Biochemist: A loop tyrosine, right beside a phenylalanine, stands out at this site on the target, a SiaC family regulatory phosphoprotein domain-containing protein.

The target sequence is: MDNLFIAASASSPEVDFRFEQRQLSLKGESYPENAAQFWGEIIATLRRFLADDSADAPLTVNVALAYFNSSSTKMLFSLFDALNEKAEAGTEVILNWYHDEDDDTIFEFGQELQEDFPALVFHDHAVSNG

The starting minibinder is: NEERFRRLLERDIEAGYELMEELRVLRDEDEEGRLSDEEYEELVEELREIAEDFRDNEDNPSAFKRIARKAQRLIFRIERLIRRLR

Here is the predicted structure of the unmutated complex.
Amino acid sequence: MDNLFIAASASSPEVDFRFEQRQLSLKGESYPENAAQFWGEIIATLRRFLADDSADAPLTVNVALAYFNSSSTKMLFSLFDALNEKAEAGTEVILNWYHDEDDDTIFEFGQELQEDFPALVFHDHAVSNG
Amino acid sequence: NEERFRRLLERDIEAGYELMEELRVLRDEDEEGRLSDEEYEELVEELREIAEDFRDNEDNPSAFKRIARKAQRLIFRIERLIRRLR
């Protein structure tokens, strides 16, 4: 399956899904004008990969979103649903959740996602701004 | 800059009211009563308080980030509830 790369914009994150390497990455901020348009094809592509995937190896997902709006939140839950379903089916899916060490809001979201998607292997990463 | 949070906050408050209407429908359809009337009304009041906080500070951009984070947290909570009731 071909990799999916979308460069970051002012209102949408970088998407870097390297399916052969089993490394998926989201980085930046997300408040696109049309969340269904931006995220819809990304999620559809992910679901196609997961449906065809029979490898017996971990899938690593790296999420470093400093901000995301309401419509992006809804789409992210759909993305995490797909990943959690794959993990329930027996694949080890590792979620690396990155946040600024001073950003209690993003930290707390990660804790809540761990609760809602318990099949994922969750790792919290507090990162310095420099 | 702080002014970008104004537009994000305005849109998230509007989205919050739309989500509360969706949550209301799901609550009314939920025969098991998993979301009580009291819990629902607390969320409505919290959203109203955020909208009031924004209105009270519309000439004070230094407050917008704080208020936007409150809205973001409430929206995240509402989205989680909607997901559970579906």
């Amino acid at each position: 399956m071909d990799n999916l790369f979308i460069a970051a914009s002012a209102s949408s994150p970088e998407v870097d899904f390297r399916f052969e390497q089993r490394q998926l990455s989201l980085k930046g901020e997300s408040y696109p004008e049309n969340a269904a348009q931006f995220w819809g094809e990304i999620i559809a592509t992910l679901r196609r990969f997961l449906a065809d995937d029979s490898a017996d190896a971990p899938l690593t997902v790296n999420v470093a979103l400093a901000y995301f709006n309401s419509s992006s939140t809804k789409m992210l839950f759909s993305l995490f649903d797909a990943l959690n379903e794959k993990a329930e089916a027996g694949t080890e899916v590792i979620l690396n959740w990155y946040h600024d060490e001073d950003d209690d809001t993003i930290f707390e979201f990660g804790q809540e996602l761990q609760e809602d998607f318990p099949a994922l292997v969750f790792h919290d990463h507090a990162v310095s701004n420099g | 800059n702080e002014e970008r949070f104004r537009r994000l906050l305005e849109r998230d408050i509007e989205a919050g009211y739309e989500l509360m209407e969706e949550l209301r429908v799901l609550r009314d359809e939920d025969e098991e009563g998993r979301l009580s009337d009291e819990e629902y009304e607390e969320l409505v009041e919290e959203l109203r308080e955020i909208a009031e906080d924004f209105r009270d500070n519309e000439d004070n951009p230094s407050a917008f980030k704080r208020i936007a984070r409150k809205a973001q947290r409430l929206i995240f909570r509402i989205e989680r509830l909607i997901r559970r009731l579906r």

How does it sit?

Structural biologist: Every structure and outcome here is computed, with no experiment behind it. The binder's first helix lies against target loops carrying that tyrosine, Y67, and Y31. Its third helix crosses target F68, F77 and F109, near the acidic D81, E112 and D116. Each mutant is built on the reference, the best design so far, and its mutations are kept only if it does better.

Biochemist: Does Q72M, in the third helix, weaken the interaction?

Structural biologist: Yes, it is predicted to weaken it greatly. The glutamine touches target Y67 and F109 and hydrogen-bonds to the backbone of F68. Methionine cannot supply that bond, and it lies against target Y67, F68, T105 and I106, away from F109. The binder's R4 also loses its salt bridge to target E29. These losses may outweigh the added nonpolar contact.

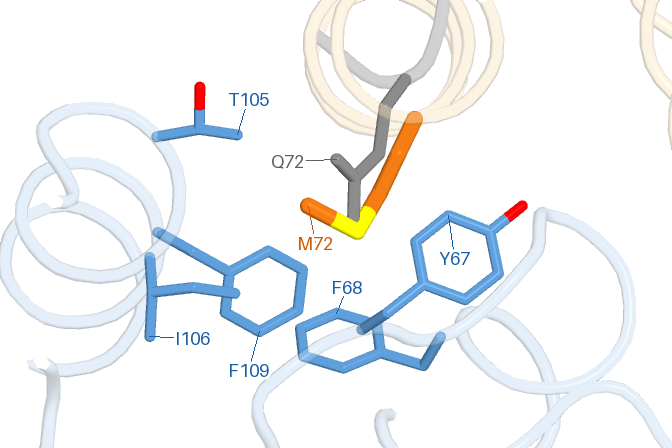
Q72M beside target Y67, F68, T105, I106 and F109, with the old side chain gray, the new one orange and target residues blue. Only one of the repeated predictions is pictured each time, with dashes for its possible hydrogen bonds; the text goes by what most predictions agree on, which may be fewer bonds.

Biochemist: I'm curious whether L8Y with R83Y leaves the target more firmly bound.

Structural biologist: No, far less firmly, by prediction. In the first helix, Y8 keeps the leucine's contact with target Y31 but loses Y67. In the third, Y83 still touches target F77 and F117, but a hydrogen bond replaces the arginine's salt bridge to D81. This mutant alone cannot apportion the blame.

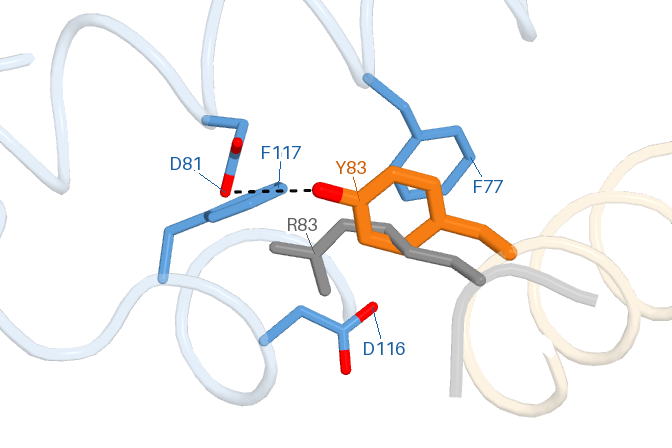
R83Y with target F77, D81, D116 and F117.

Biochemist: Does L8Y alone bind more tightly than the reference?

Structural biologist: No, about as tightly in the model, so L8 stays. The tyrosine keeps target Y31 and trades Y67 for E33. Since that is tolerated, R83Y is the likelier cause of the pair's decline.

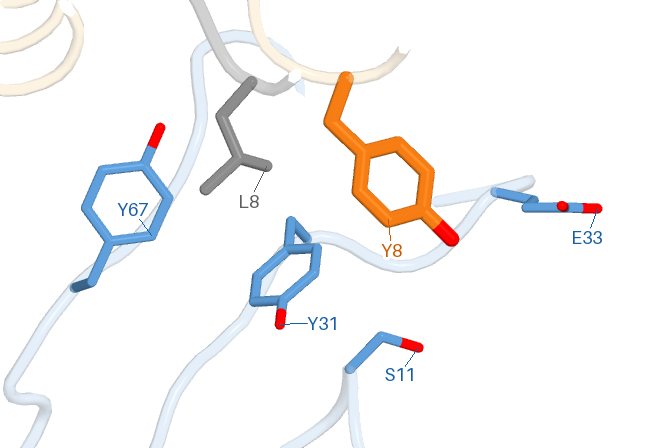
L8Y with target S11, Y31, E33 and Y67.

Biochemist: Is binding impaired by K65Y, in the third helix?

Structural biologist: Not at all; predicted binding is enhanced, and this mutant becomes the reference. Neither side chain has a steady contact with the target, and the binder's R73 loses its salt bridge to target E108. The contacts do not explain the gain.

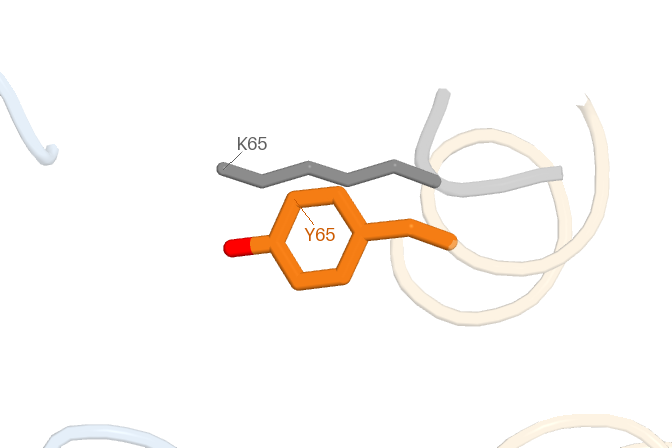
K65Y, with no target residue close enough to be drawn.

Biochemist: Does F5Y, in the first helix, reduce affinity?

Structural biologist: No, computed affinity stays about where it is, and F5 remains. The phenylalanine rests against target Y67, while the tyrosine finds no lasting partner, so that contact appears dispensable here.

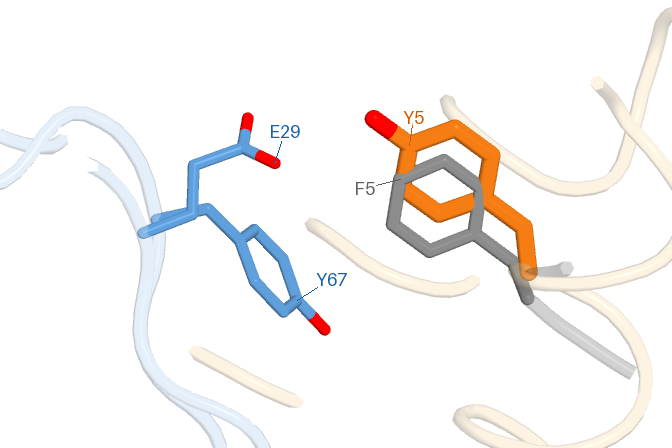
F5Y with target E29 and Y67.

Biochemist: Relative to the reference, is D12F a tighter or looser binder?

Structural biologist: Much looser, the prediction says. The aspartate, in the first helix, touches target N69 and hydrogen-bonds to the backbone of S70. Phenylalanine touches target Y67 and N69 but cannot make that bond. A backbone NH is well served by a carboxylate, so the ring probably leaves a polar need unmet.

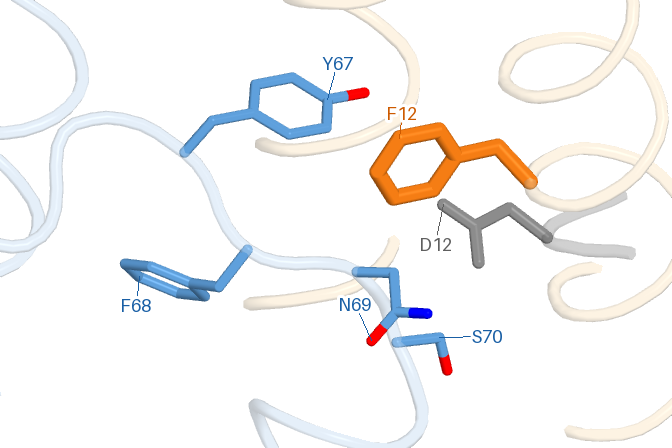
D12F with target Y67, F68, N69 and S70.

Biochemist: Do D12Y and R80D together weaken the interaction?

Structural biologist: Yes, severely in the model, which cannot place the binder reliably. The mutations remove the aspartate bonded to target S70 and a third-helix arginine that lies against target F77 and forms salt bridges with E112, E115 and D116. An acid facing those acids should be repelled, but either mutation could be responsible.

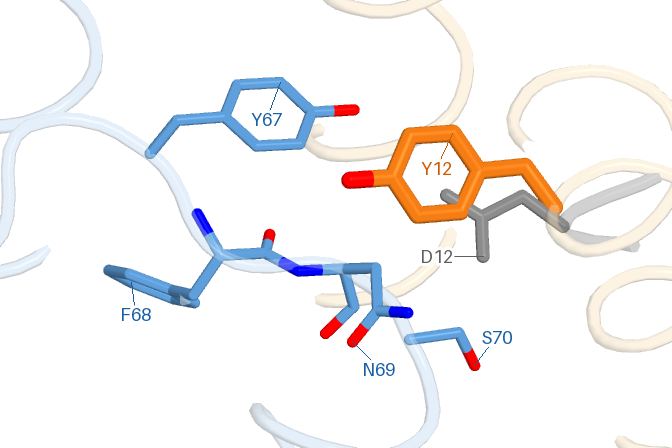
D12Y laid onto the earlier design's pose, with target Y67, F68, N69 and S70.

Biochemist: Does R73K, in the third helix, leave the target more firmly bound?

Structural biologist: No, the predicted hold is about as firm, so R73 stays. Lysine keeps the contacts with target T105 and F109 and drops the hydrogen bond to T105. That bond seems to matter little when a long, positive side chain remains.

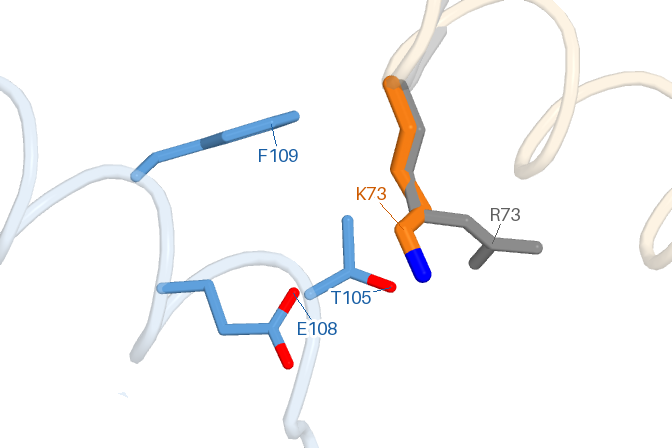
R73K with target T105, E108 and F109.

Biochemist: Does the R80K mutant bind more tightly?

Structural biologist: No, it is expected to bind far less tightly. Lysine still touches target F77 and E112 and pairs with D116, but the salt bridges to E112 and E115 disappear, as does one from binder R7 to target E33. Arginine's broad guanidinium group can probably span this acidic cluster in a way that lysine's compact amine cannot.

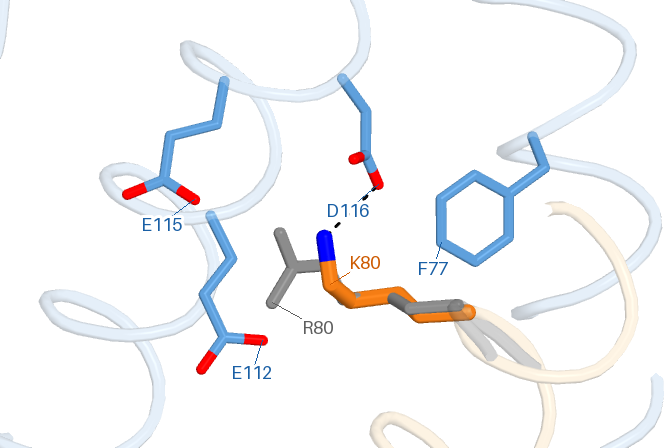
R80K with target F77, E112, E115 and D116.

Biochemist: Is binding impaired by Q72M on the present reference?

Structural biologist: No, this time predicted binding is enhanced, and M72 joins Y65 in the new reference. The backbone hydrogen bond to target F68 is again lost, but methionine now lies against Y67, F68 and F109 together, an aromatic setting that suits a flexible nonpolar chain. Binder R73 regains its salt bridge to target E108 while leaving F109. Methionine's reach to F109 may be the difference, though it is unclear how K65Y, the only change in background, would allow it.

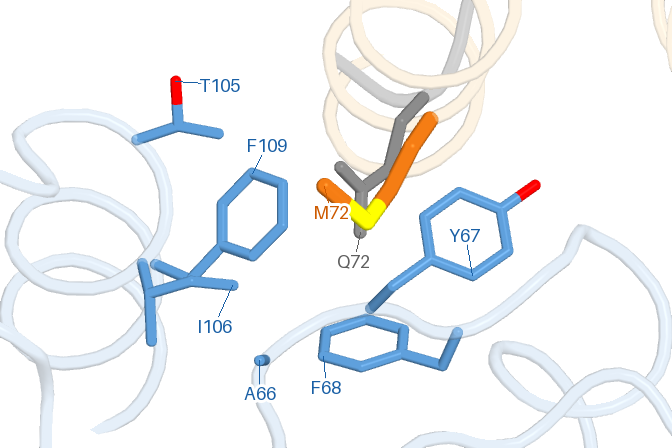
Q72M with target A66, Y67, F68, T105, I106 and F109.

Biochemist: Does R69K, in the third helix, reduce affinity?

Structural biologist: Yes, it sharply reduces predicted affinity. Lysine keeps both the hydrogen bond to the backbone of target A66 and the salt bridge to D103, and adds contact with T105. However, binder M72 shifts from target F109 to I106, and binder F76 loses target F68. The cost may come through those neighbours.

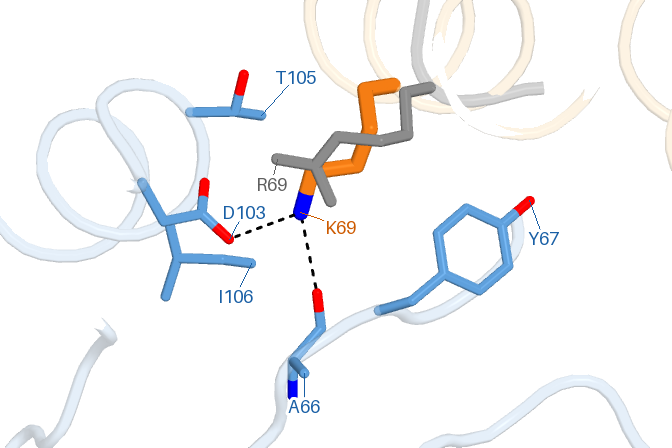
R69K with target A66, Y67, D103, T105 and I106.

Biochemist: Is R83W tighter or looser than the reference?

Structural biologist: Looser, as modelled. The arginine touches target F77 and forms a salt bridge with D81. Tryptophan covers target F77, D81 and F117, but it is uncharged, and the wider contact apparently does not repay the lost ion pair.

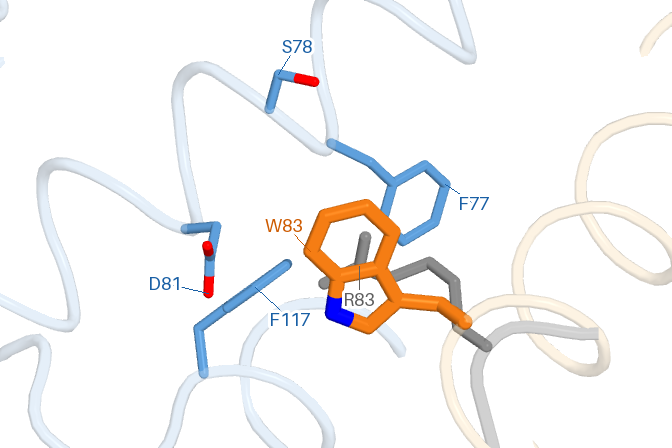
R83W with target F77, S78, D81 and F117.

Biochemist: Do R4K and M72S together weaken the interaction?

Structural biologist: Yes, the computed interaction is much weaker. In the first helix, R4 only grazes the target, whereas K4 hydrogen-bonds to target S11 and touches E33. S72 restores the bond to the backbone of target F68 but gives up methionine's nonpolar contacts with Y67, F68 and F109. I suspect the small serine, although the mutations are not tested separately.

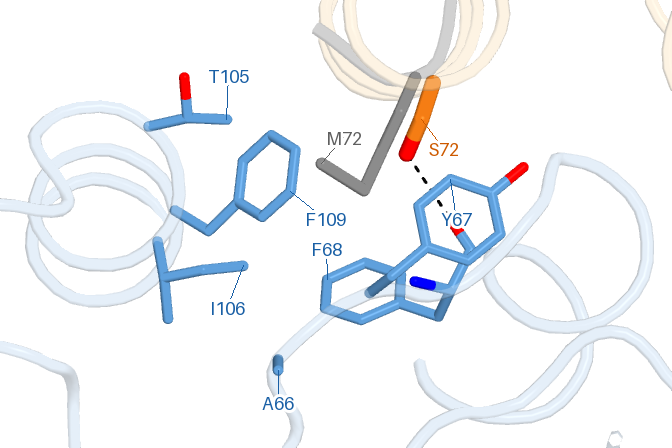
M72S with target A66, Y67, F68, T105, I106 and F109.

Biochemist: I wonder whether F76K, in the third helix, gives a firmer hold on the target.

Structural biologist: No, the predicted hold is far less firm. The phenylalanine nestles among target F68, F77, F109, E112 and L113. Lysine hydrogen-bonds to target T73 and the F68 backbone, but loses F77, E112 and L113. Binder E79 and R80 also leave target F77. A charge is probably a poor substitute for a ring in such a hydrophobic patch.

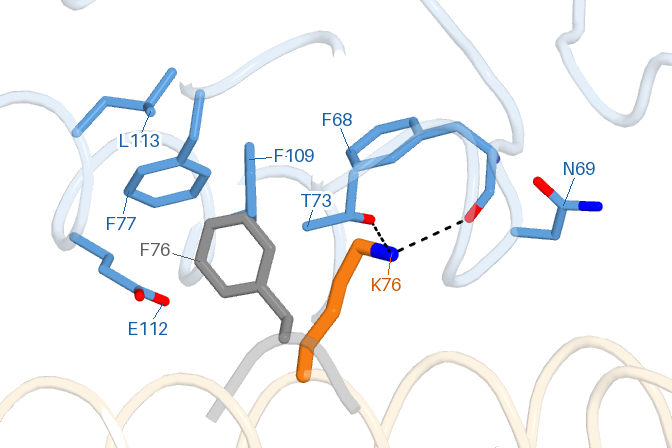
F76K with target F68, N69, T73, F77, F109, E112 and L113.

Biochemist: Does M72Y bind more tightly than the reference?

Structural biologist: No, it fares far worse in prediction, with no trustworthy arrangement of the complex. There are no new contacts to read, but a bulky, rigid ring may not fit where methionine bends among target Y67, F68 and F109.

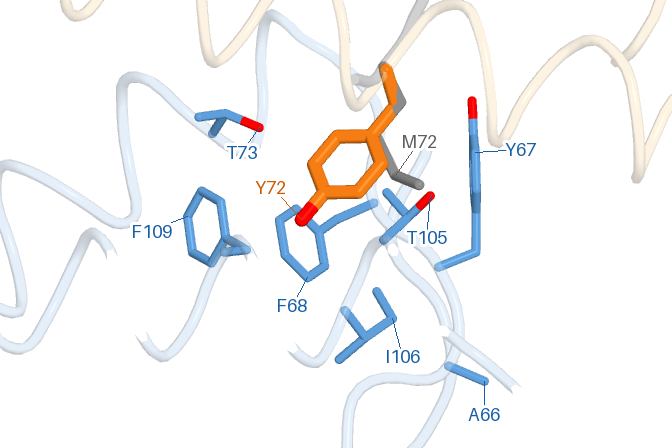
M72Y with target A66, Y67, F68, T73, T105, I106 and F109.

Biochemist: Is binding impaired by F5L with L19F, both in the first helix?

Structural biologist: Yes, modelled binding is badly impaired. In this reference F5 rests on target Y31, whereas L5 merely brushes Y67. Binder position 19 only skims target S70 with either side chain. The lost ring or the added bulk could matter, but these slight contacts do not settle it.

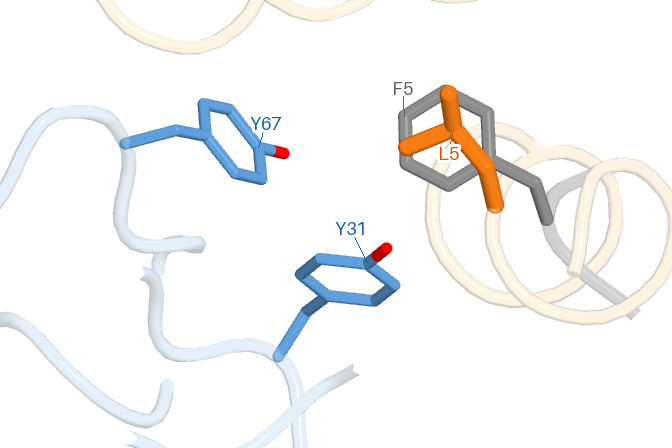
F5L with target Y31 and Y67.

Biochemist: Does R83F reduce affinity?

Structural biologist: Yes, expected affinity falls steeply. Like tryptophan, phenylalanine touches target F77, D81 and F117 without a salt bridge. Every aromatic tried here gives up the charge pairing with target D81, which suggests that the charge is worth more than ring contact.

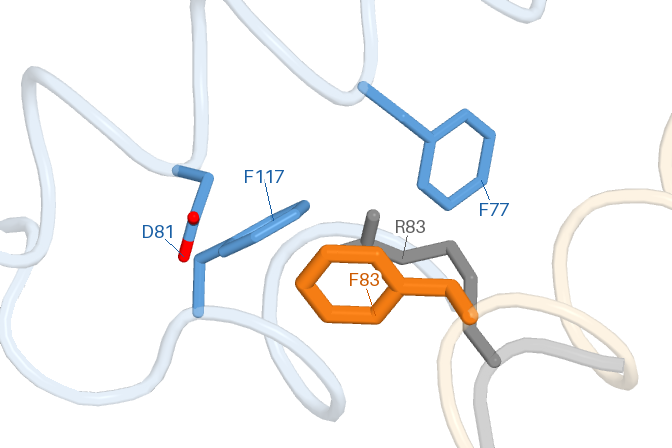
R83F with target F77, D81 and F117.

Biochemist: Relative to the reference, is F5W with D12E tighter or looser?

Structural biologist: Tighter, by prediction, and both mutations enter the reference. W5 spans target Y31 and Y67, where F5 reaches only Y31. E12 preserves the aspartate's contacts with target N69 and S70, including the backbone hydrogen bond. The larger ring and the longer acid are both plausible contributors, and neither is isolated.

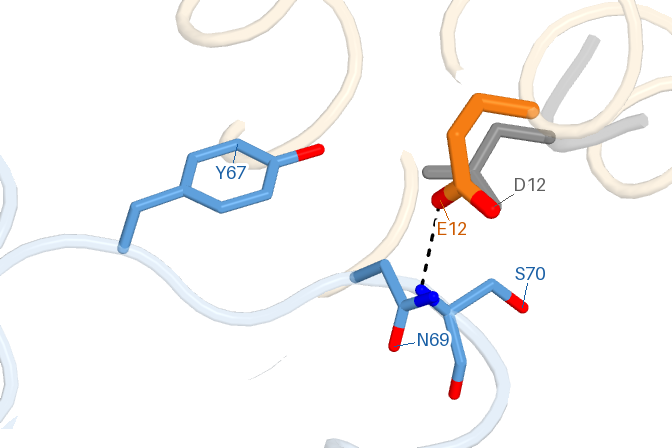
D12E with target Y67, N69 and S70.

Biochemist: Does E12L weaken the interaction?

Structural biologist: Yes, it is predicted to weaken it drastically, and the binder's position becomes uncertain. Leucine has no group to replace glutamate's hydrogen bond to the backbone of target S70. Together with the aromatic mutants here, that points to a need for an acid.

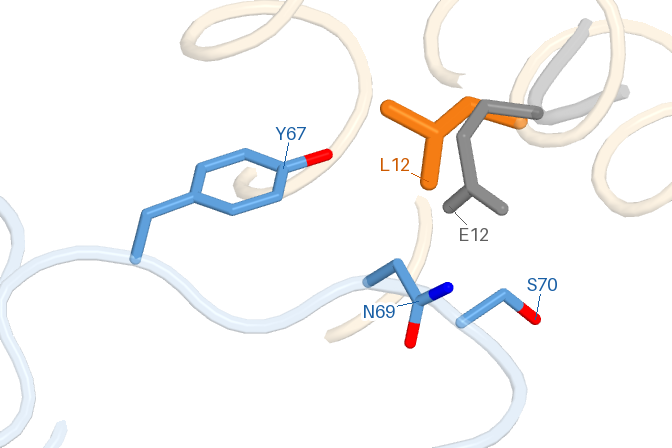
E12L laid onto the earlier design's pose, with target Y67, N69 and S70.

Biochemist: Which design is best overall?

Structural biologist: The one carrying F5W, D12E, K65Y and Q72M. Its modelled interface is confident, and it is predicted to bind far better than the start. Its Y65 now hydrogen-bonds to target E29, although that contact is not evident when the mutation first appears.

Its sequence is: NEERWRRLLEREIEAGYELMEELRVLRDEDEEGRLSDEEYEELVEELREIAEDFRDNEDNPSAFYRIARKAMRLIFRIERLIRRLR

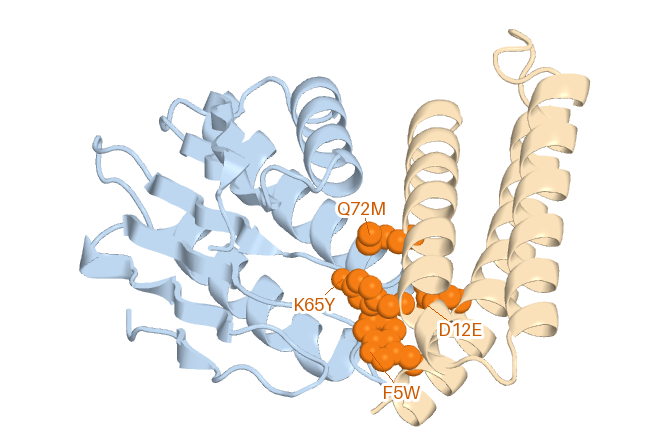
The whole final complex, with the target pale blue, the binder pale orange and the side chains that differ from the start as orange spheres.

Biochemist: So what does this target want from a binder?

Structural biologist: The predictions favor a nonpolar centre on the third helix, flanked by arginines. Binder F76 fills the patch around target F68, F77, F109 and L113. Beside it, flexible M72 meets target Y67, F68 and F109, though it helps only with Y65 present. Binder R80 serves target E112, E115 and D116, binder R83 pairs with target D81, and binder R69 with target D103.

On the first helix, they favor an acid at position 12 for the backbone of target S70, and an aromatic at 5 near target Y31 and Y67, with E12 and W5 the best pairing tried. Binder position 8 tolerates tyrosine, and 73 tolerates lysine.

They disfavor nonpolar or aromatic side chains at binder position 12, aromatics at 83, tyrosine and probably serine at 72, and lysine at 76. Even keeping the charge is not enough at 69 or 80, where the predictions strongly prefer arginine to lysine.